# Designing a minibinder against the regulator of nucleoside diphosphate kinase

The target is the regulator of nucleoside diphosphate kinase from Magnetospirillum, possibly a single domain of it.

Target sequence: MRSDASLPPIIVSREDAERLWALCGLLWETVPKIAAFLEEELDRADTVACADLAADIVRMGSSVRFRDEATGIPAQATLVYPGQEDADRHLVSVLSPVGAALLGLRPGQSINFKLANGRMRRLTVLAVKNPPENGRVFRAA

Starting binder, 65 residues: QIFKSGDDVLKALVKAKTGKEYKAVMRDAGKSLFAEDAKTMSEKELVKKQAEFSDKYMDKAKKLQ

The site centers on the target's helical stretch from Glu18 to Thr30, bordered by loop residues such as Val31, Tyr81 and Pro82. The binder faces it with its second and third helices. All structures and outcomes here are computed, not measured.

Every substitution is in the binder. Each variant is built from, and compared with, the best design so far.

## Variant 1

What follows from changing lysine 23 to tryptophan, alanine 38 to phenylalanine, glutamate 43 to isoleucine and aspartate 59 to alanine?

Result: A large predicted loss, with no reliable binding pose. Binder Lys23 and Asp59 had formed salt bridges with target Glu39 and Arg19. Removing both charges while adding bulk may be responsible, but no single substitution is isolated.

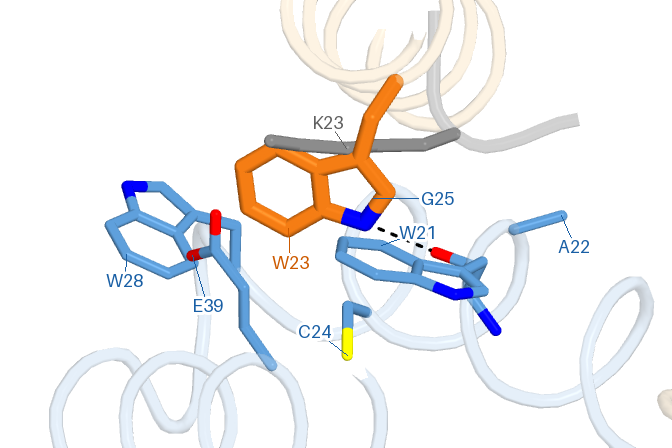
Lysine 23 to tryptophan near target Trp21, Trp28 and Glu39, with the old side chain gray, the new one orange and target residues blue. Only one of the repeated predictions is pictured each time, with dashes for its possible hydrogen bonds; the discussion ignores those that don't recur across predictions.

## Variant 2

How does the binder fare with lysine 20 to leucine, arginine 27 to asparagine, alanine 29 to glycine and phenylalanine 34 to histidine?

Result: It underperforms severely in silico and cannot be placed with confidence. Binder Phe34 had covered target Leu26, a job less suited to polar histidine. Glycine and asparagine may also weaken the second helix.

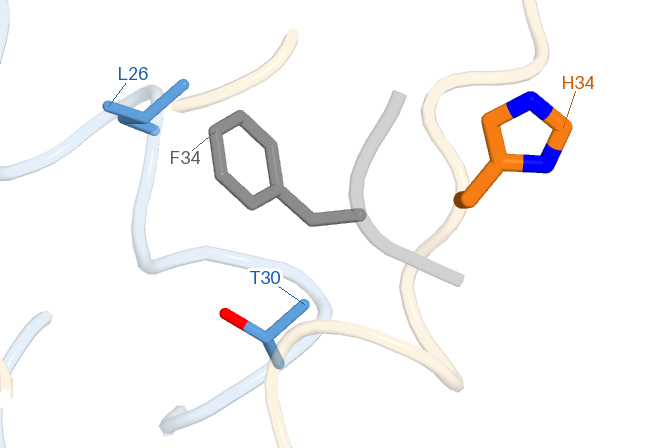
Phenylalanine 34 to histidine, overlaid on the earlier pose, near target Leu26 and Thr30.

## Variant 3

What about arginine 27 to isoleucine, alanine 29 to glutamine, alanine 38 to phenylalanine and valine 47 to isoleucine?

Result: The set is computed to be highly unfavorable, leaving the pose uncertain. Binder Ala38 and Val47 had rested against target Thr30 and Val31, where larger side chains might crowd the interface.

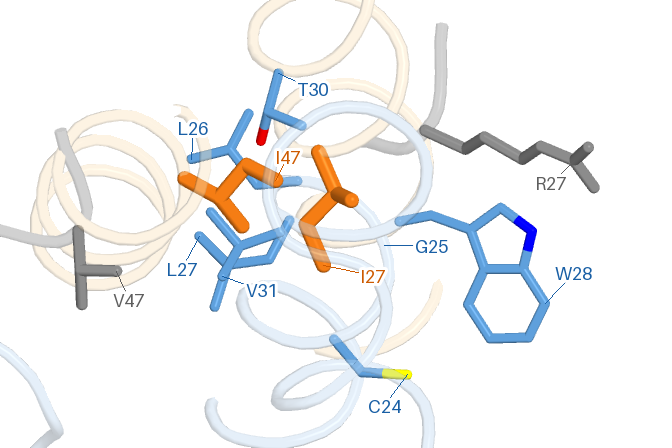
Valine 47 to isoleucine and arginine 27 to isoleucine, overlaid on the earlier pose, near target Trp28 and Val31.

## Variant 4

What happens with arginine 27 to lysine and aspartate 59 to lysine?

Result: A predicted gain, and both substitutions are carried forward. Binder Lys27 still lies against target Gly25 and Trp28 but lacks arginine's salt bridge to Glu29. Binder Lys59 merely grazes target Arg19, aspartate's former partner. With two salt bridges gone, the contacts do not explain the gain.

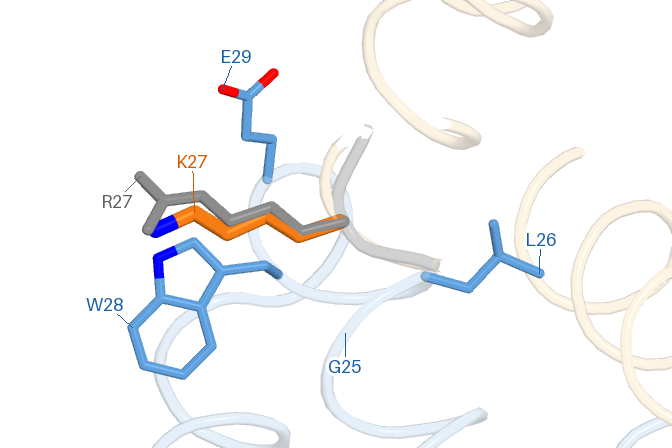
Arginine 27 to lysine beside target Gly25, Trp28 and Glu29.

## Variant 5

What comes of tyrosine 22 to lysine, methionine 26 to asparagine, leucine 46 to glutamine and aspartate 55 to glutamate?

Result: The variant underperforms heavily in silico, and its pose changes. Binder Met26 had covered target Ala22, Gly25 and Leu26; asparagine keeps Gly25 and hydrogen-bonds to Glu39 and the Trp21 backbone. Binder Lys22 moves to target Trp21, and position 55 loses its bridge to Arg19. Reduced nonpolar coverage plausibly lets the binder slip.

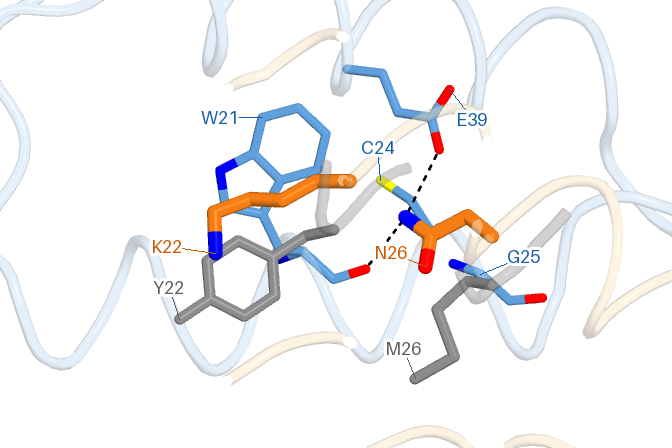
Methionine 26 to asparagine and tyrosine 22 to lysine, with the old binder overlaid on the new pose, near target Trp21, Gly25 and Glu39.

## Variant 6

What is the effect of lysine 23 to histidine, lysine 27 to isoleucine, leucine 46 to threonine and phenylalanine 53 to methionine?

Result: A steep predicted loss, without a dependable pose. Both binder lysines had lain along target Trp28, and Lys23 reached Glu39. Their shorter replacements probably cannot combine that reach and charge, though the other substitutions may contribute.

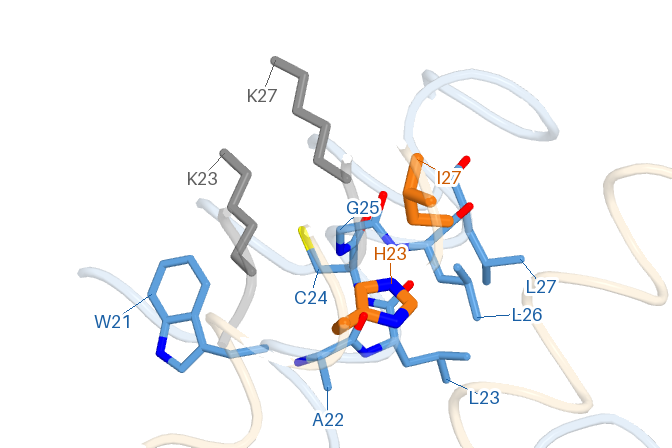
Lysine 23 to histidine and lysine 27 to isoleucine, overlaid on the earlier pose, near target Trp21, Cys24 and Gly25.

## Variant 7

What do serine 54 to methionine and aspartate 55 to glutamate do?

Result: Essentially no predicted change, so neither is kept. Where serine made only glancing contact, binder Met54 settles against target Arg19, Ala22, Leu23 and Tyr81. Binder Glu55 meets target Tyr81 and hydrogen-bonds to Gln84 but loses the Arg19 bridge, perhaps offsetting the added packing.

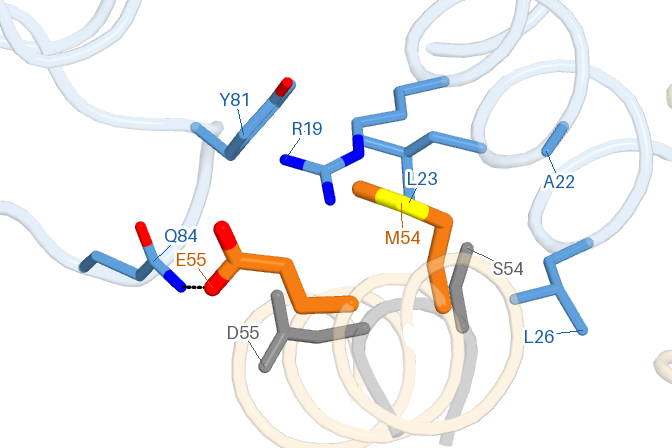
Serine 54 to methionine and aspartate 55 to glutamate near target Arg19, Leu23, Tyr81 and Gln84.

## Variant 8

How do lysine 27 to serine and alanine 29 to leucine turn out?

Result: The pair is computed to be strongly unfavorable, and no trustworthy pose emerges. Serine is probably too short to replace binder Lys27 against target Trp28. Binder Ala29 had only brushed target Leu26, so leucine might instead disturb the binder's own fold.

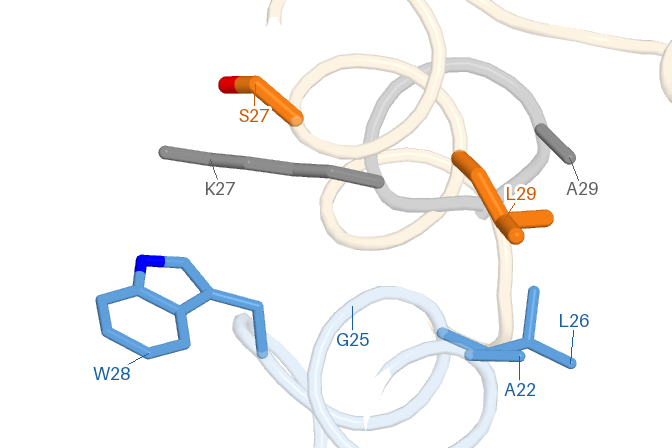
Lysine 27 to serine and alanine 29 to leucine, overlaid on the earlier pose, near target Gly25, Leu26 and Trp28.

## Variant 9

What if alanine 51 to glycine and lysine 59 to aspartate accompany serine 54 to methionine and aspartate 55 to glutamate?

Result: This variant outperforms the best design so far in silico, and all four substitutions are kept. Binder Met54 makes the same contacts as in variant 7, but Glu55 now pairs with target Arg19, Arg136 and Arg139 while touching Tyr81. Binder Asp59 regains its bridge to target Arg19.

Binder Gly51 eases off target Pro82, and binder Glu52 gains contact with target Gly83. The comparison with variant 7 suggests that Gly51, Asp59 or both help the helix settle against the arginines.

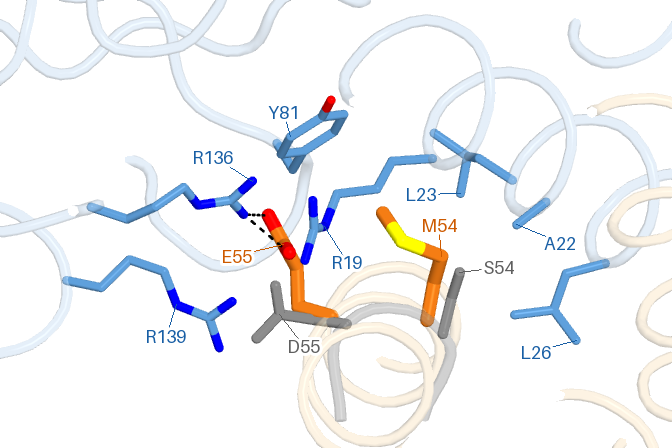
Serine 54 to methionine and aspartate 55 to glutamate among target Arg19, Tyr81, Arg136 and Arg139.

## Variant 10

Where do glycine 30 to phenylalanine and phenylalanine 34 to arginine lead?

Result: To a large predicted loss and an unresolved pose. Binder Gly30 had sat near target Leu26 and Thr30, possibly leaving no room for a ring. Arginine also brings charge where binder Phe34 covered that nonpolar leucine.

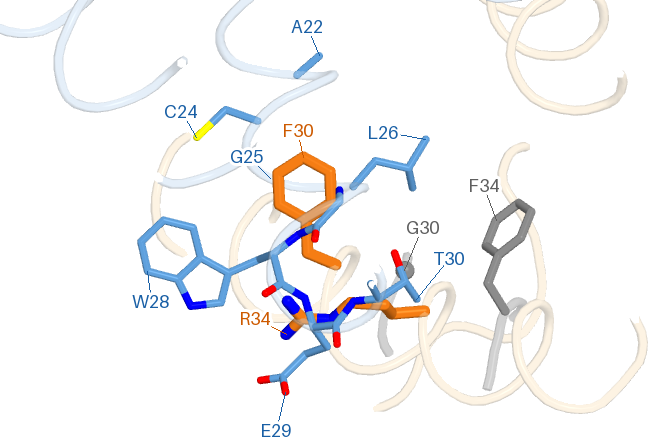
Glycine 30 to phenylalanine and phenylalanine 34 to arginine, overlaid on the earlier pose, near target Leu26 and Thr30.

## Variant 11

What results from tyrosine 22 to tryptophan and glutamate 43 to aspartate?

Result: The pair is computed to be very unfavorable. Binder Asp43 still touches target Val31, but Trp22 finds no lasting partner where tyrosine met target Glu18 and Ala22. Binder Lys20 also loses target Trp21 and Asp43, suggesting that this end of the helix shifts.

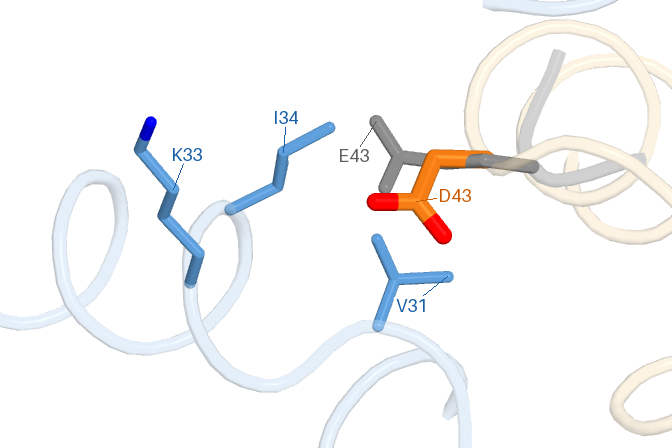
Glutamate 43 to aspartate near target Val31, Lys33 and Ile34.

## Variant 12

What happens with glutamine 50 to methionine, glycine 51 to alanine, methionine 54 to serine and glutamate 55 to aspartate?

Result: The variant underperforms by a wide margin in silico. Binder Met50 still touches target Leu26 and Leu27 but loses glutamine's hydrogen bonds to Thr30 and the Leu26 backbone. The three reversions give up close contact with target Leu23 and Tyr81 and the bridges to Arg136 and Arg139. Both losses probably contribute.

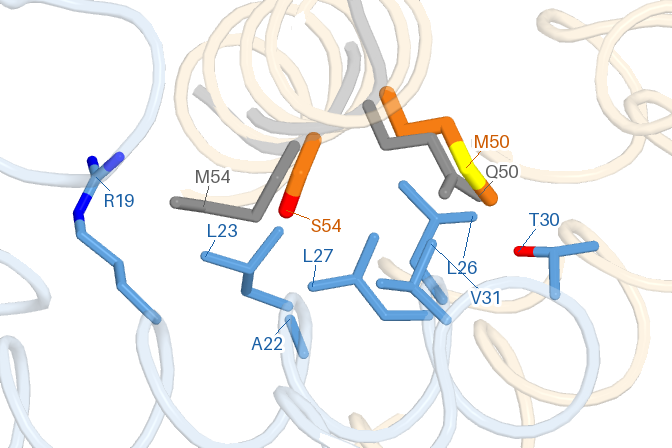
Glutamine 50 to methionine and methionine 54 to serine near target Leu23, Leu26 and Thr30.

## Variant 13

How do alanine 29 to isoleucine and leucine 46 to methionine compare?

Result: A predicted loss. Binder position 29 still skims target Leu26, and position 46 still meets target Thr30, so the contacts offer no explanation.

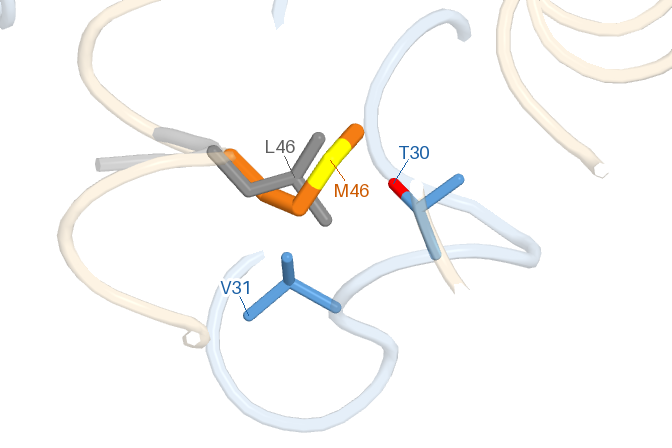
Leucine 46 to methionine beside target Thr30 and Val31.

## Variant 14

What about methionine 26 to phenylalanine and glutamate 52 to leucine?

Result: The variant ties in silico and is not adopted. Binder Phe26 covers target Ala22, Gly25 and Leu26 as methionine did, and binder Leu52 retains target Gly83. The patch under position 26 seems to accept either large nonpolar side chain.

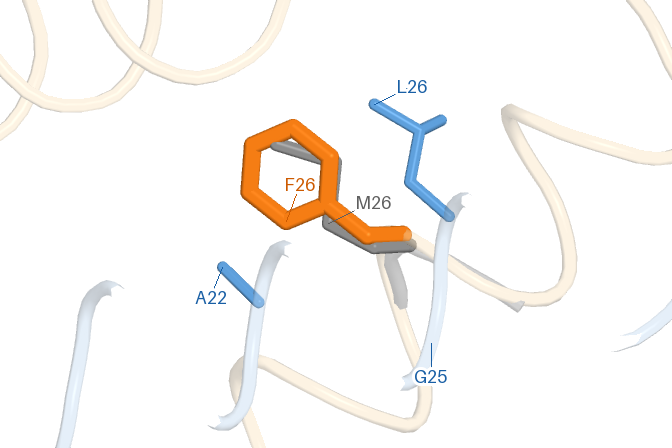
Methionine 26 to phenylalanine against target Ala22, Gly25 and Leu26.

## Variant 15

What follows from tyrosine 22 to phenylalanine, alanine 29 to valine, lysine 31 to alanine and glutamine 50 to glutamate?

Result: A major predicted loss, with no credible placement. Unlike binder Gln50, charged glutamate cannot donate a hydrogen bond to the target's Leu26 backbone. That is one plausible cause; another is removing the binder lysine that touched target Glu29.

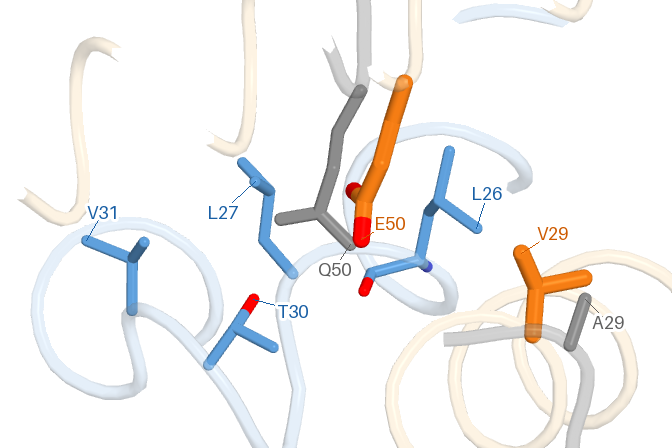
Glutamine 50 to glutamate and alanine 29 to valine, overlaid on the earlier pose, near target Leu26, Leu27 and Thr30.

## Variant 16

What do methionine 54 to serine and glutamate 55 to isoleucine bring?

Result: The pair is computed to be unfavorable. Binder Ser54 hardly reaches the target surface around Ala22 and Leu23. Binder Ile55 keeps target Tyr81 but cannot pair with the three arginines, so both packing and charge pairing diminish.

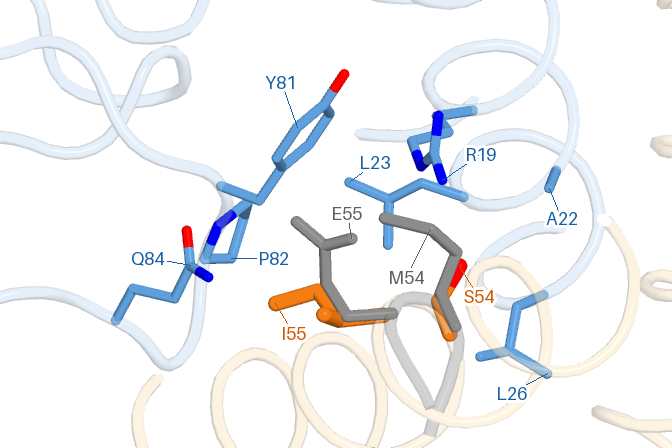
Methionine 54 to serine and glutamate 55 to isoleucine near target Arg19, Leu23 and Tyr81.

## Variant 17

What comes of tyrosine 22 to lysine, alanine 38 to lysine, glutamate 55 to leucine and aspartate 59 to glutamate?

Result: The prediction is about level, and the best design so far stands. Binder Lys22 bridges to target Glu18, while Lys38 gives up target Thr30. Binder Glu59 holds target Arg19 but approaches the like-charged Glu15.

Binder Leu55 trades three salt bridges for contact with target Tyr81 and Gln84. Those bridges thus seem replaceable, hinting that losing Met54 mattered in variant 16.

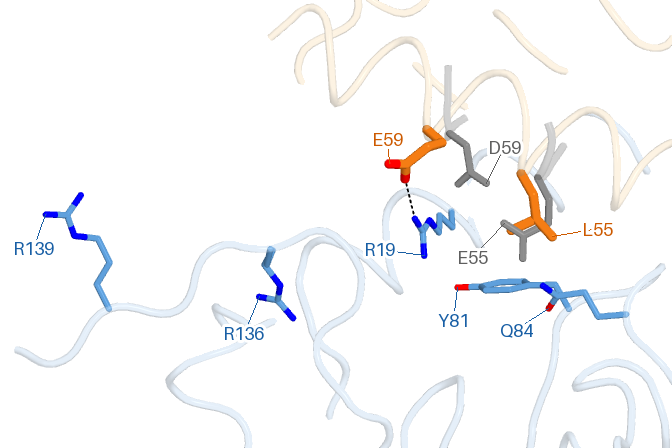
Glutamate 55 to leucine and aspartate 59 to glutamate near target Arg19, Tyr81 and Gln84.

## The final design

Variant 9 is the overall best. It far outperforms the starting binder in silico and has a confidently predicted interface. Its net substitutions are arginine 27 to lysine, alanine 51 to glycine, serine 54 to methionine and aspartate 55 to glutamate.

Final sequence: QIFKSGDDVLKALVKAKTGKEYKAVMKDAGKSLFAEDAKTMSEKELVKKQGEFMEKYMDKAKKLQ

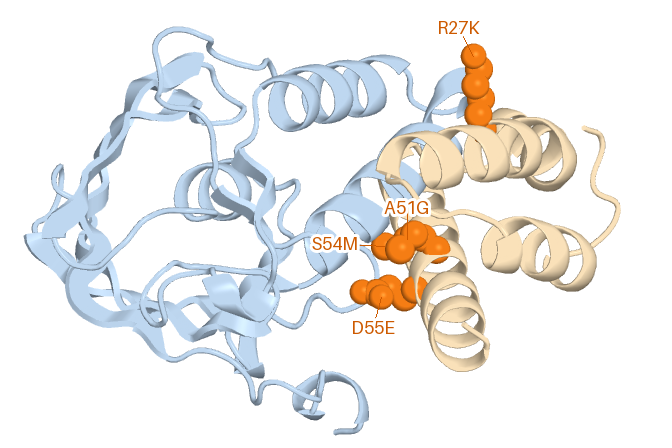
The final complex, with the target pale blue, the binder pale orange and side chains that differ from the start as orange spheres.

## What this target wants

Because substitutions came in groups, these preferences are inferences. The predictions favor nonpolar cover over target Ala22, Leu23 and Leu26: methionine or phenylalanine at binder position 26, phenylalanine at 34 and 53, and methionine at 54. Binder Gln50 adds hydrogen bonds to target Thr30 and the Leu26 backbone.

At the edges, they favor long basic side chains at binder positions 23 and 27 along target Trp28, with Lys23 reaching target Glu39. An acid at 59 suits target Arg19, though it is not essential. Position 55 takes glutamate facing the target's arginines, or leucine in a suitable combination.

The predictions argue against combinations that put small polar or charged side chains over the nonpolar patch, shorten binder Lys23 or Lys27, replace Gln50 or Ala29, or add large rings at 30 or 38.